The starting design is a 76-residue minibinder, and its target is a bacterial PIN domain-containing protein.

Target sequence: MTTLFADTFYWIALADFADSAHQRALALTAARASSRIITTDEVLTEYLTFFSTAPEPLRREAAESVVGILASSVIRVIPQSRDSFLAGLQLYRARPDKGYSLVDCISMQAMRKEGLTEVLTNDRHFEQEGFRALFRDS

Starting binder: DRRIRRSFGGLRIVMDAVLDLVDDGDEDAPNALDMLQFLMPIVLNRVRGNPELRRAFLAMVDEFYRELDRRARRRQ

Folding the sequences together gives this model.
């Protein structure tokens, strides 16, 4: 059994039928159907922020999806903490020449702590840190 | 709508992956089912206002569970 990290990109792609990556996200979910998923409070915060100005049905559905994520037996959500914030900040400061967001840095440090190498994202920043970005595979 | 119908195709691919895990006796089949059950409400919410699409979605879900049960019984 493998465990994958799920980035904001993945959750948005699943939730938004109009997203250009929607079908790819479903295909990856099918290809990795036996895998467990780790994500973070920070990723879910970014996800809900993305939908904050969406039409009411989409905004409501995004919130319901987070409730479902929190209830899932195959998705583990790492709670925010001062430790995760400081670990992310450490990486953020260590890479002054990279355009990494703090959320990405928190995710990368969570992946390292959990021993994960694969992430459901199209973001090349994860590849720059030695992770396999699954939406970038061809 | 066309995007909703494409999402049916994508969800069907996930359903088929779950059924394959059951056929293979994969111990992770329950985990795959949990992820599928997370995805189903997303599609259901989008077809809620279209009776034809809602009926088609529910038929697809019903067929999946019948097939899941049939395959699980063959493994016993």
């Amino acid at each position: 059994m493998t465990t994958l990290f799920a980035d904001t990109f993945y959750w948005i792609a699943l939730a938004d039928f109009a997203d250009s990556a929607h079908q790819r996200a479903l295909a990856l979910t099918a290809a990795r159907a036996s895998s467990r998923i780790i994500t973070t409070d920070e990723v879910l915060t970014e996800y809900l922020t993305f939908f904050s100005t969406a039409p009411e049905p989409l905004r409501r559905e995004a919130a319901e999806s987070v409730v479902g994520i929190l209830a899932s037996s195959v998705i583990r959500v790492i709670p925010q903490s001062r430790d995760s914030f400081l670990a992310g900040l450490q990486l953020y400061r260590a890479r002054p020449d990279k355009g990494y967001s703090l959320v990405d840095c928190i995710s990368m440090q969570a992946m390292r702590k959990e021993g994960l190498t694969e992430v459901l994202t199209n973001d090349r920043h994860f590849e720059q840190e030695g992770f396999r970005a699954l939406f970038r595979d061809s | 709508d066309r995007r909703i119908r494409r999402s049916f195709g994508g969800l069907r691919i996930v359903m088929d992956a779950v059924l394959d895990l059951v056929d293979d006796g994969d111990e992770d089949a329950p985990n795959a089912l949990d992820m599928l059950q997370f995805l189903m409400p997303i599609v259901l919410n989008r077809v809620r206002g279209n009776p034809e699409l809602r009926r088609a979605f529910l038929a697809m879900v019903d067929e999946f569970y019948r097939e899941l049960d049939r395959r699980a019984r063959r493994r016993q």

The binder lies against the target with its first two helices. Helix 1 runs from the target's F17 and A18, past H22 and A30, to A33 and S34. Helix 2 sets M35, F38 and L39 against a largely nonpolar patch that includes the target's Y10, W11 and L14, then reaches its F17, E61 and E64. All structures and binding outcomes here are computer predictions, and none has been measured in an experiment.

Each round mutates the binder and compares the result with the reference, the best design up to that point.

## Round 1: L11I and R46H

What happens when L11I in helix 1 is paired with R46H in helix 2? The modelled interaction gets stronger, and both mutations enter the reference.

Position 11 only grazes the target's L26, before and after. H46 keeps the arginine's packing on the target's F17 but gives up its salt bridge to E61. Elsewhere, binder I42 gains contact with the target's A15 and E61, while binder R3 and S7 lose contacts. The salt bridge appears dispensable, though neither mutation can be credited individually.

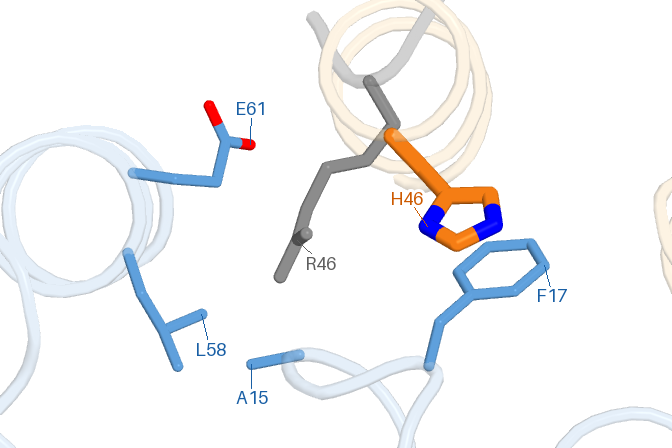
R46H near the target's F17 and E61, with the old side chain in gray, the new one in orange and target residues in blue. Only one of the repeated predictions is pictured each time, with dashes for its possible hydrogen bonds; the text goes by what most predictions agree on, which may be fewer bonds.

## Round 2: A32S

Can the binder's A32 take a hydroxyl group? A32S is computed to be unfavorable, so alanine stays.

The alanine, in helix 2, packs against the target's A33. With serine there is no reliable pose to inspect. One plausible explanation is that a polar group is costly to bury in a close, nonpolar contact.

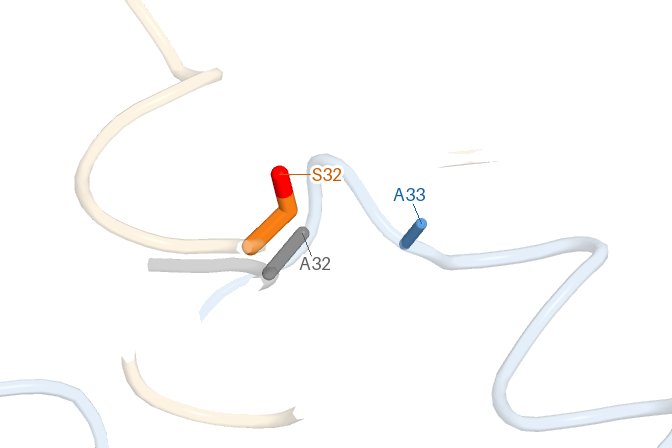
A32S beside the target's A33.

## Round 3: I11L and D34E

What do I11L and D34E do together? The modelled interaction is about the same, and the reference stands.

Restoring leucine leaves position 11 brushing the target's L26. In helix 2, the longer E34 keeps the hydrogen bond to the target's S73 and the packing on V74, and also reaches the S73 backbone. Meanwhile, binder I42 and V43 lose contact with the target's E61 and F17, respectively. The added hydrogen bonding comes with no net benefit.

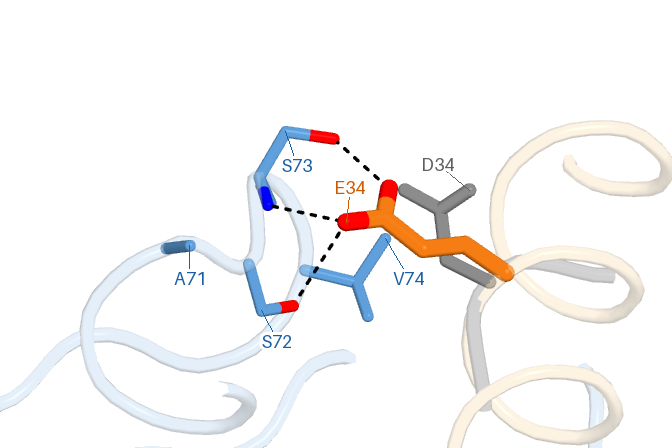
D34E beside the target's S73 and V74.

## Round 4: N45R

How does arginine fare at position 45, late in helix 2? N45R makes little computed difference and is not kept.

The asparagine only skims the target's P57 and E61. Arginine packs on E61, but binder I42 loses its contact with that residue, so one contact may simply replace another.

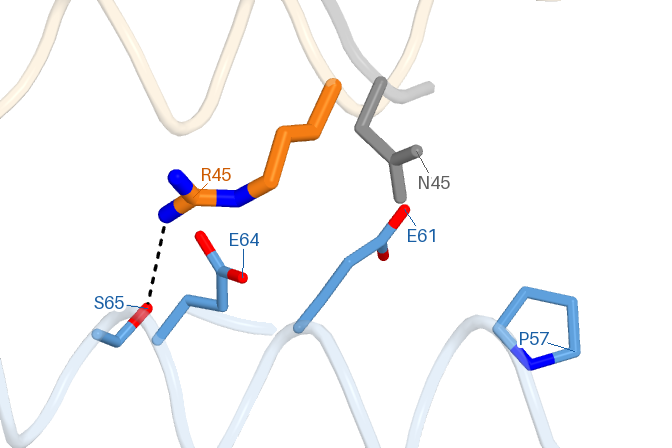
N45R near the target's P57, E61 and E64.

## Round 5: D28N and M35F

What comes of combining D28N and M35F in helix 2? The pair is computed to be favorable and joins the reference.

D28 rested on the target's M1 and S34, whereas N28 packs on S34 and hydrogen bonds to its backbone. M35 lay against the target's Y10 and T29, and F35 extends that contact to W11 and I75. A broad, rigid ring seems well suited to this partly aromatic patch, but this round cannot separate the two mutations.

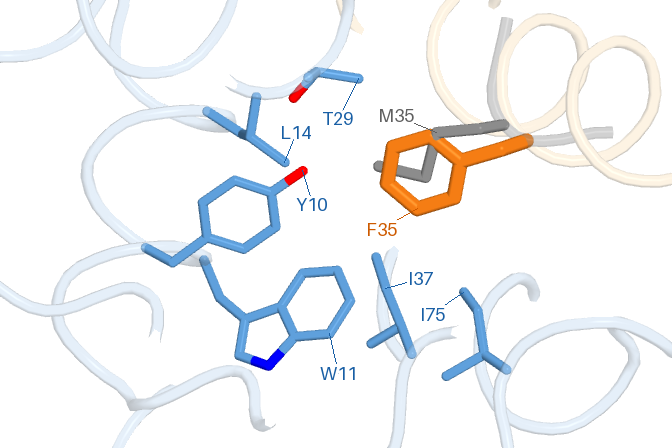
M35F among the target's Y10, W11, T29 and I75.

## Round 6: F38L

What if the ring one turn along becomes a leucine? With F38L the modelled interaction gets stronger, and the mutation is carried forward.

F38 packed on the target's W11, S65, G68 and I69, while L38 retains only G68. Elsewhere, binder I42 gains the target's F17, and binder R48 shifts away from the like-charged R60 to rest on P57. A smaller side chain may let the helix settle better now that F35 is next door.

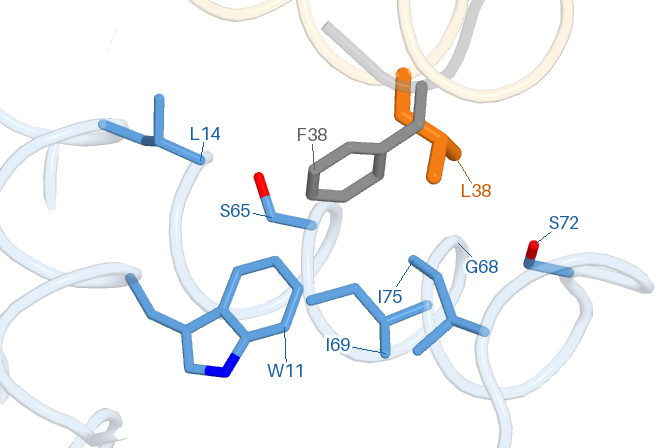
F38L near the target's W11, S65, G68 and I69.

## Round 7: I42M

How does methionine compare with isoleucine at position 42? I42M is computed to be favorable and becomes part of the reference.

Both side chains reach from helix 2 to the target's A15 and E61, but methionine touches L14 in place of F17. Its flexible, unbranched chain may fit this surface more easily.

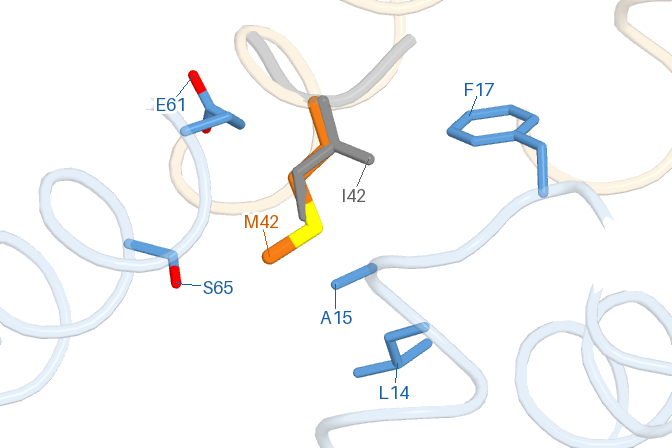
I42M near the target's L14, A15, F17 and E61.

## Round 8: L21V and N28S

What follows from shortening two side chains with L21V and N28S? The modelled interaction gets much weaker, and both are dropped.

L21, in helix 1, packed on the target's A33 and S34, and valine makes no lasting contact. S28 still touches the target's S34 but loses M1. Binder F35 and M42 also part from the target's L14. Lost packing around A33 and S34 may loosen the wider interface, though either mutation could be responsible.

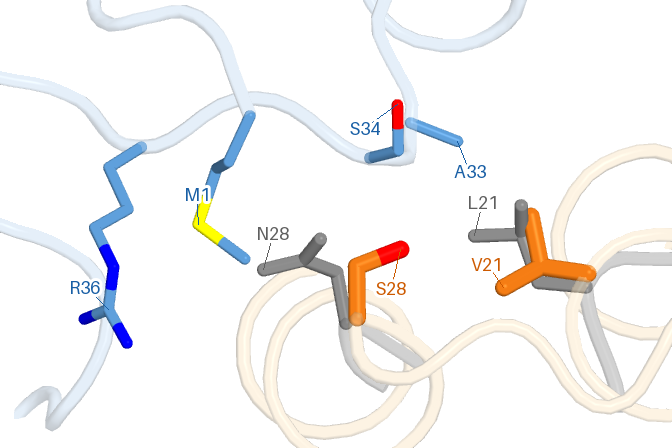
L21V and N28S near the target's M1, A33 and S34.

## Round 9: Y65E

Does a mutation in the binder's helix 3 matter? Y65E is computed to be strongly unfavorable, and tyrosine stays.

Neither side chain makes steady contact with the target, so the interface contacts do not explain this. The tyrosine may support the binder's own fold.

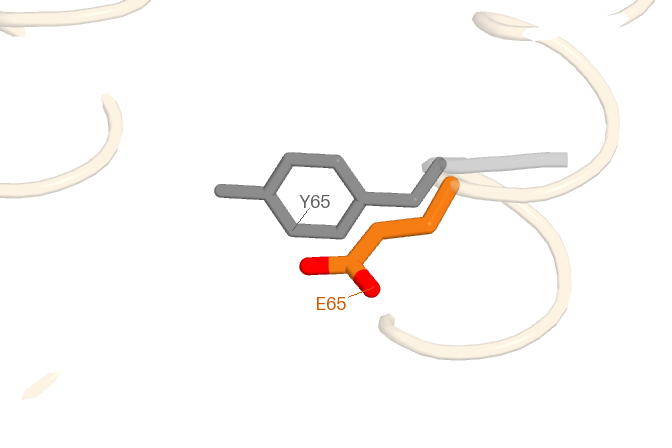
Y65E, with no target residue close enough to be drawn.

## Round 10: N45Y and R48Y

What about tyrosines in helix 2 and the following loop, N45Y and R48Y? The modelled interaction becomes far weaker, so neither is kept.

N45 hydrogen bonded to the backbone of the target's P57 and packed on E61. Y45 packs on P57, L58 and E61 but lacks that bond. Position 48 loses its contact with the target's P57, and binder V43 loses F17, although helix 1 gains contacts. Bulky rings may suit this charged region poorly, but the blame cannot be divided.

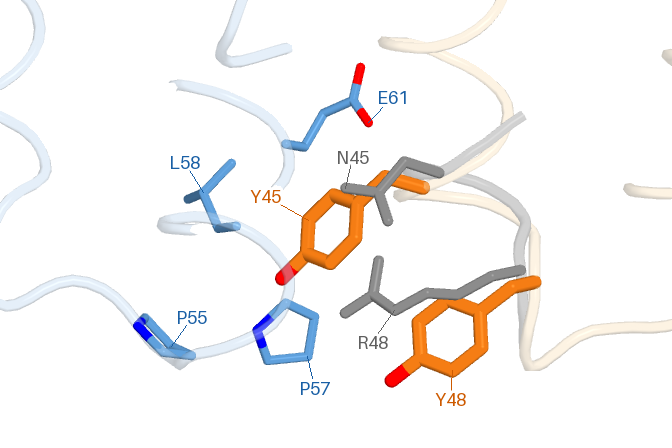
N45Y and R48Y near the target's P57, L58 and E61.

## Round 11: L21Q

Can glutamine stand in for the binder's L21? L21Q is computed to be highly unfavorable and is set aside.

Leucine packs on the target's A33 and S34, while the glutamine variant yields no trustworthy pose. Together with round 8, this suggests that the position needs both reach and nonpolar character.

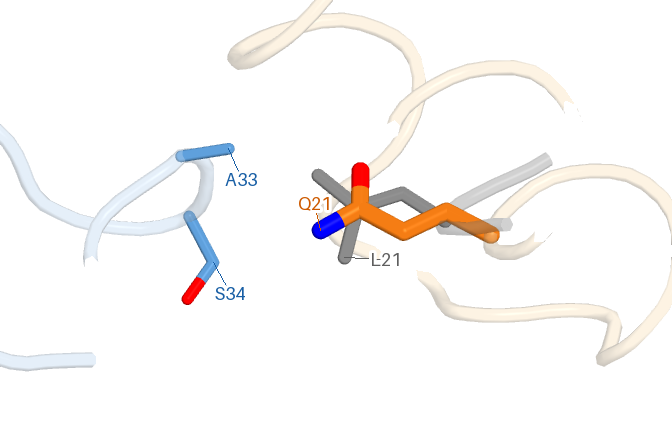
L21Q beside the target's A33 and S34.

## Round 12: P41G

What does replacing the proline inside helix 2 do? P41G makes the modelled interaction stronger, and the reference takes it on.

Proline only grazed the target's E61, and glycine makes no steady contact. In helix 1, R3, I4 and R6 gain contacts with the target's A18, F17 and Q23, respectively. Binder V14 loses the target's L26, and M42 loses L14 and A15. The benefit is probably indirect, with the binder reseating once proline no longer constrains its backbone.

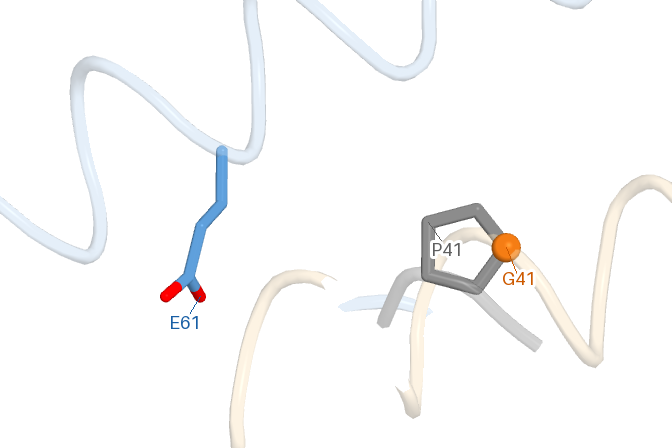
P41G near the target's E61.

## Round 13: N28D

What if position 28 returns to aspartate? N28D leaves the modelled interaction essentially unchanged, and asparagine remains.

N28 hydrogen bonds to the target's R36 and the backbone of S34. D28 still packs on S34 but trades those bonds for a salt bridge to R36. The even trade hints that M35F mattered more in round 5, although the binder has changed since then.

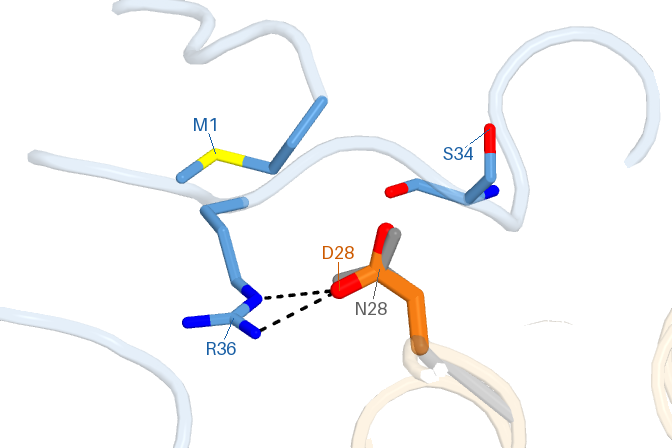
N28D beside the target's S34 and R36.

## Round 14: I13E and N45R

How do the charged substitutions I13E and N45R fare together? Their computed effect is about neutral, and neither is adopted.

Position 13, in helix 1, stays at the fringe near the target's A30. R45 exchanges a hydrogen bond to the target's E64 for packing there and a salt bridge to E61, while binder H46 loses its hydrogen bond to E61. As in round 4, arginine seems to displace a neighbor's contact.

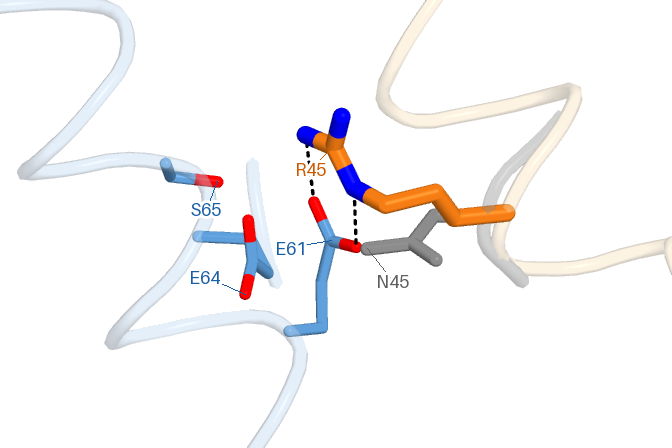
N45R near the target's E61 and E64.

## Round 15: V43M

Is there room for methionine at position 43 in helix 2? V43M barely alters the modelled interaction, so valine is retained.

Either side chain packs on the target's F17. Binder I11 gains contact with the target's L26, while N28 loses its bond to R36. A longer nonpolar side chain appears tolerated but unrewarded.

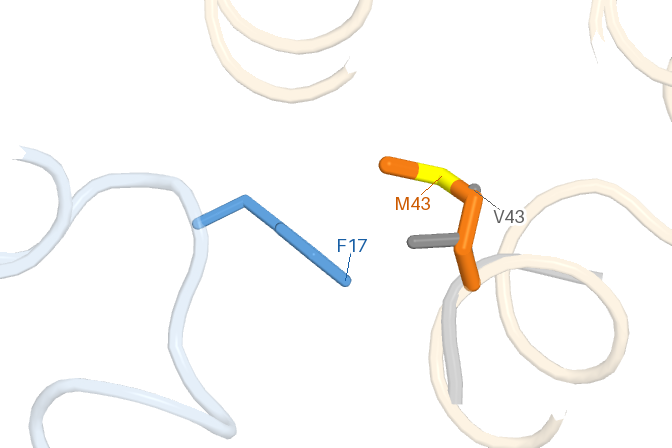
V43M beside the target's F17.

## Round 16: S7I and D34M

What happens when S7I and D34M make two polar positions nonpolar? The combination is computed to be unfavorable and is discarded.

In helix 1, I7 still packs on the target's F17 but cannot make serine's hydrogen bond to H22, and binder I4 loses F17. M34 packs on the target's V74 as aspartate did. The missing hydrogen bond is a reasonable suspect, though S7I is not tested alone.

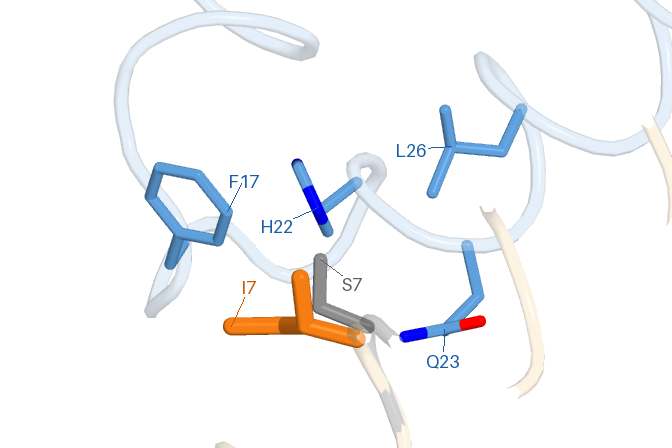
S7I near the target's F17 and H22.

## Round 17: L21Q and N45Q

How does L21Q behave alongside N45Q? The modelled interaction gets much weaker, and the reference is unchanged.

Q21 hydrogen bonds to the target's S34 and the backbone of A33, but keeps leucine's packing only on A33. Position 45 switches its hydrogen bond from the target's E64 to R60, and binder N28 loses its bond to R36. Given round 11, L21Q is the likely cause: new polar contacts apparently cannot replace leucine's nonpolar fit.

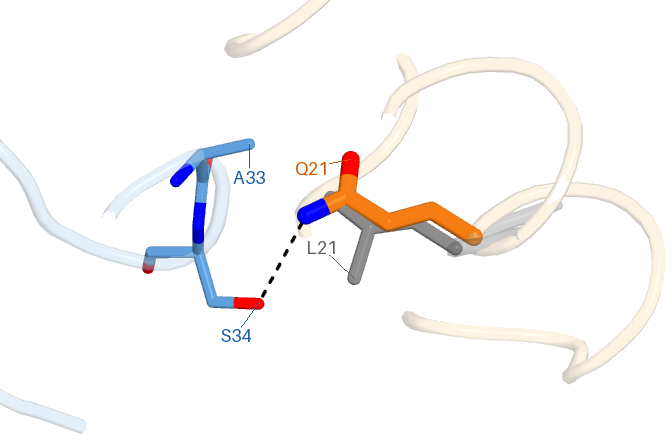
L21Q beside the target's A33 and S34.

## Round 18: R6Q

Does the charge at position 6 in helix 1 matter? R6Q is computed to be about neutral, and arginine stays.

Both residues make a backbone hydrogen bond with the target's Q23, which probably explains why the side chain makes little difference.

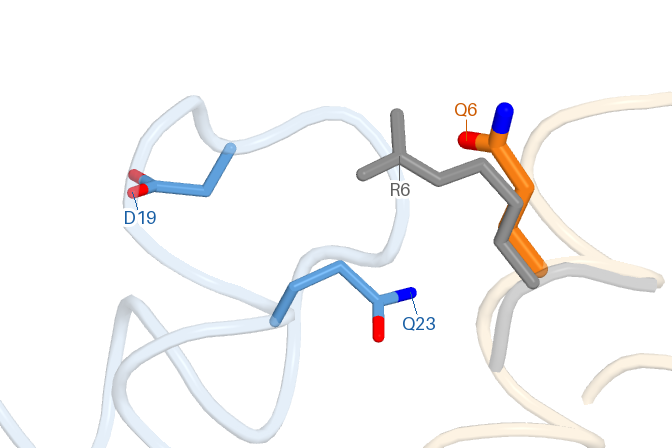
R6Q near the target's D19 and Q23.

## Round 19: V43K

What does lysine do at position 43? With V43K the modelled interaction gets weaker, and the mutation is not kept.

Lysine still packs on the target's F17, but binder R3, I4 and R6 lose their contacts with the target's A18, F17 and Q23. Since the similarly long methionine was tolerated, the charge is the likelier problem, perhaps unsettling the arginine-rich start of helix 1.

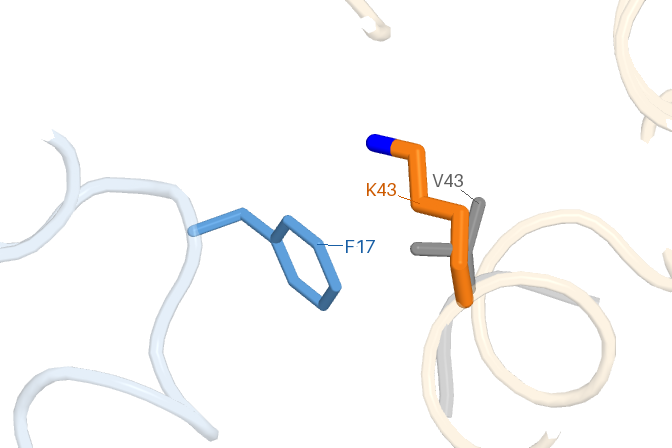
V43K beside the target's F17.

## The final design

The best design is the reference from round 12, carrying L11I, D28N, M35F, F38L, P41G, I42M and R46H. Its modelled interaction is far stronger than the starting design's, and its interface is predicted with confidence.

Final binder: DRRIRRSFGGIRIVMDAVLDLVDDGDENAPNALDFLQLLMGMVLNHVRGNPELRRAFLAMVDEFYRELDRRARRRQ

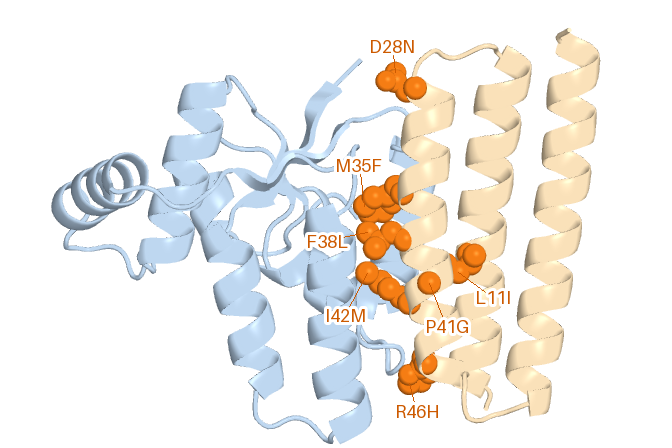
The final complex, with the target in pale blue, the binder in pale orange and the side chains that differ from the start as orange spheres.

## What this target wants

The predictions favor a nonpolar center, with binder F35 against the target's Y10, W11, T29 and I75, and L39 against its L14. Alongside, they prefer leucine to phenylalanine at 38, methionine to isoleucine at 42, and glycine to proline at 41, though neither G41 nor M42 makes steady target contact in the final model.

At one end, they favor L21 and the small A32 against the target's A33, with asparagine or aspartate at 28 facing R36. At the other, the target's F17 gathers binder I4, S7, V43 and H46. Position 43 does best with a nonpolar side chain, and serine at 7 is worth keeping for its bond to the target's H22.

The designs predicted to bind more weakly warn against polar residues at 21 or 32, lysine at 43, paired tyrosines at 45 and 48, and glutamate in place of the binder's Y65. Added hydrogen bonds and salt bridges at the rim bring no clear computed gain, while the improvements from single mutations all come from adjusting the shape of helix 2.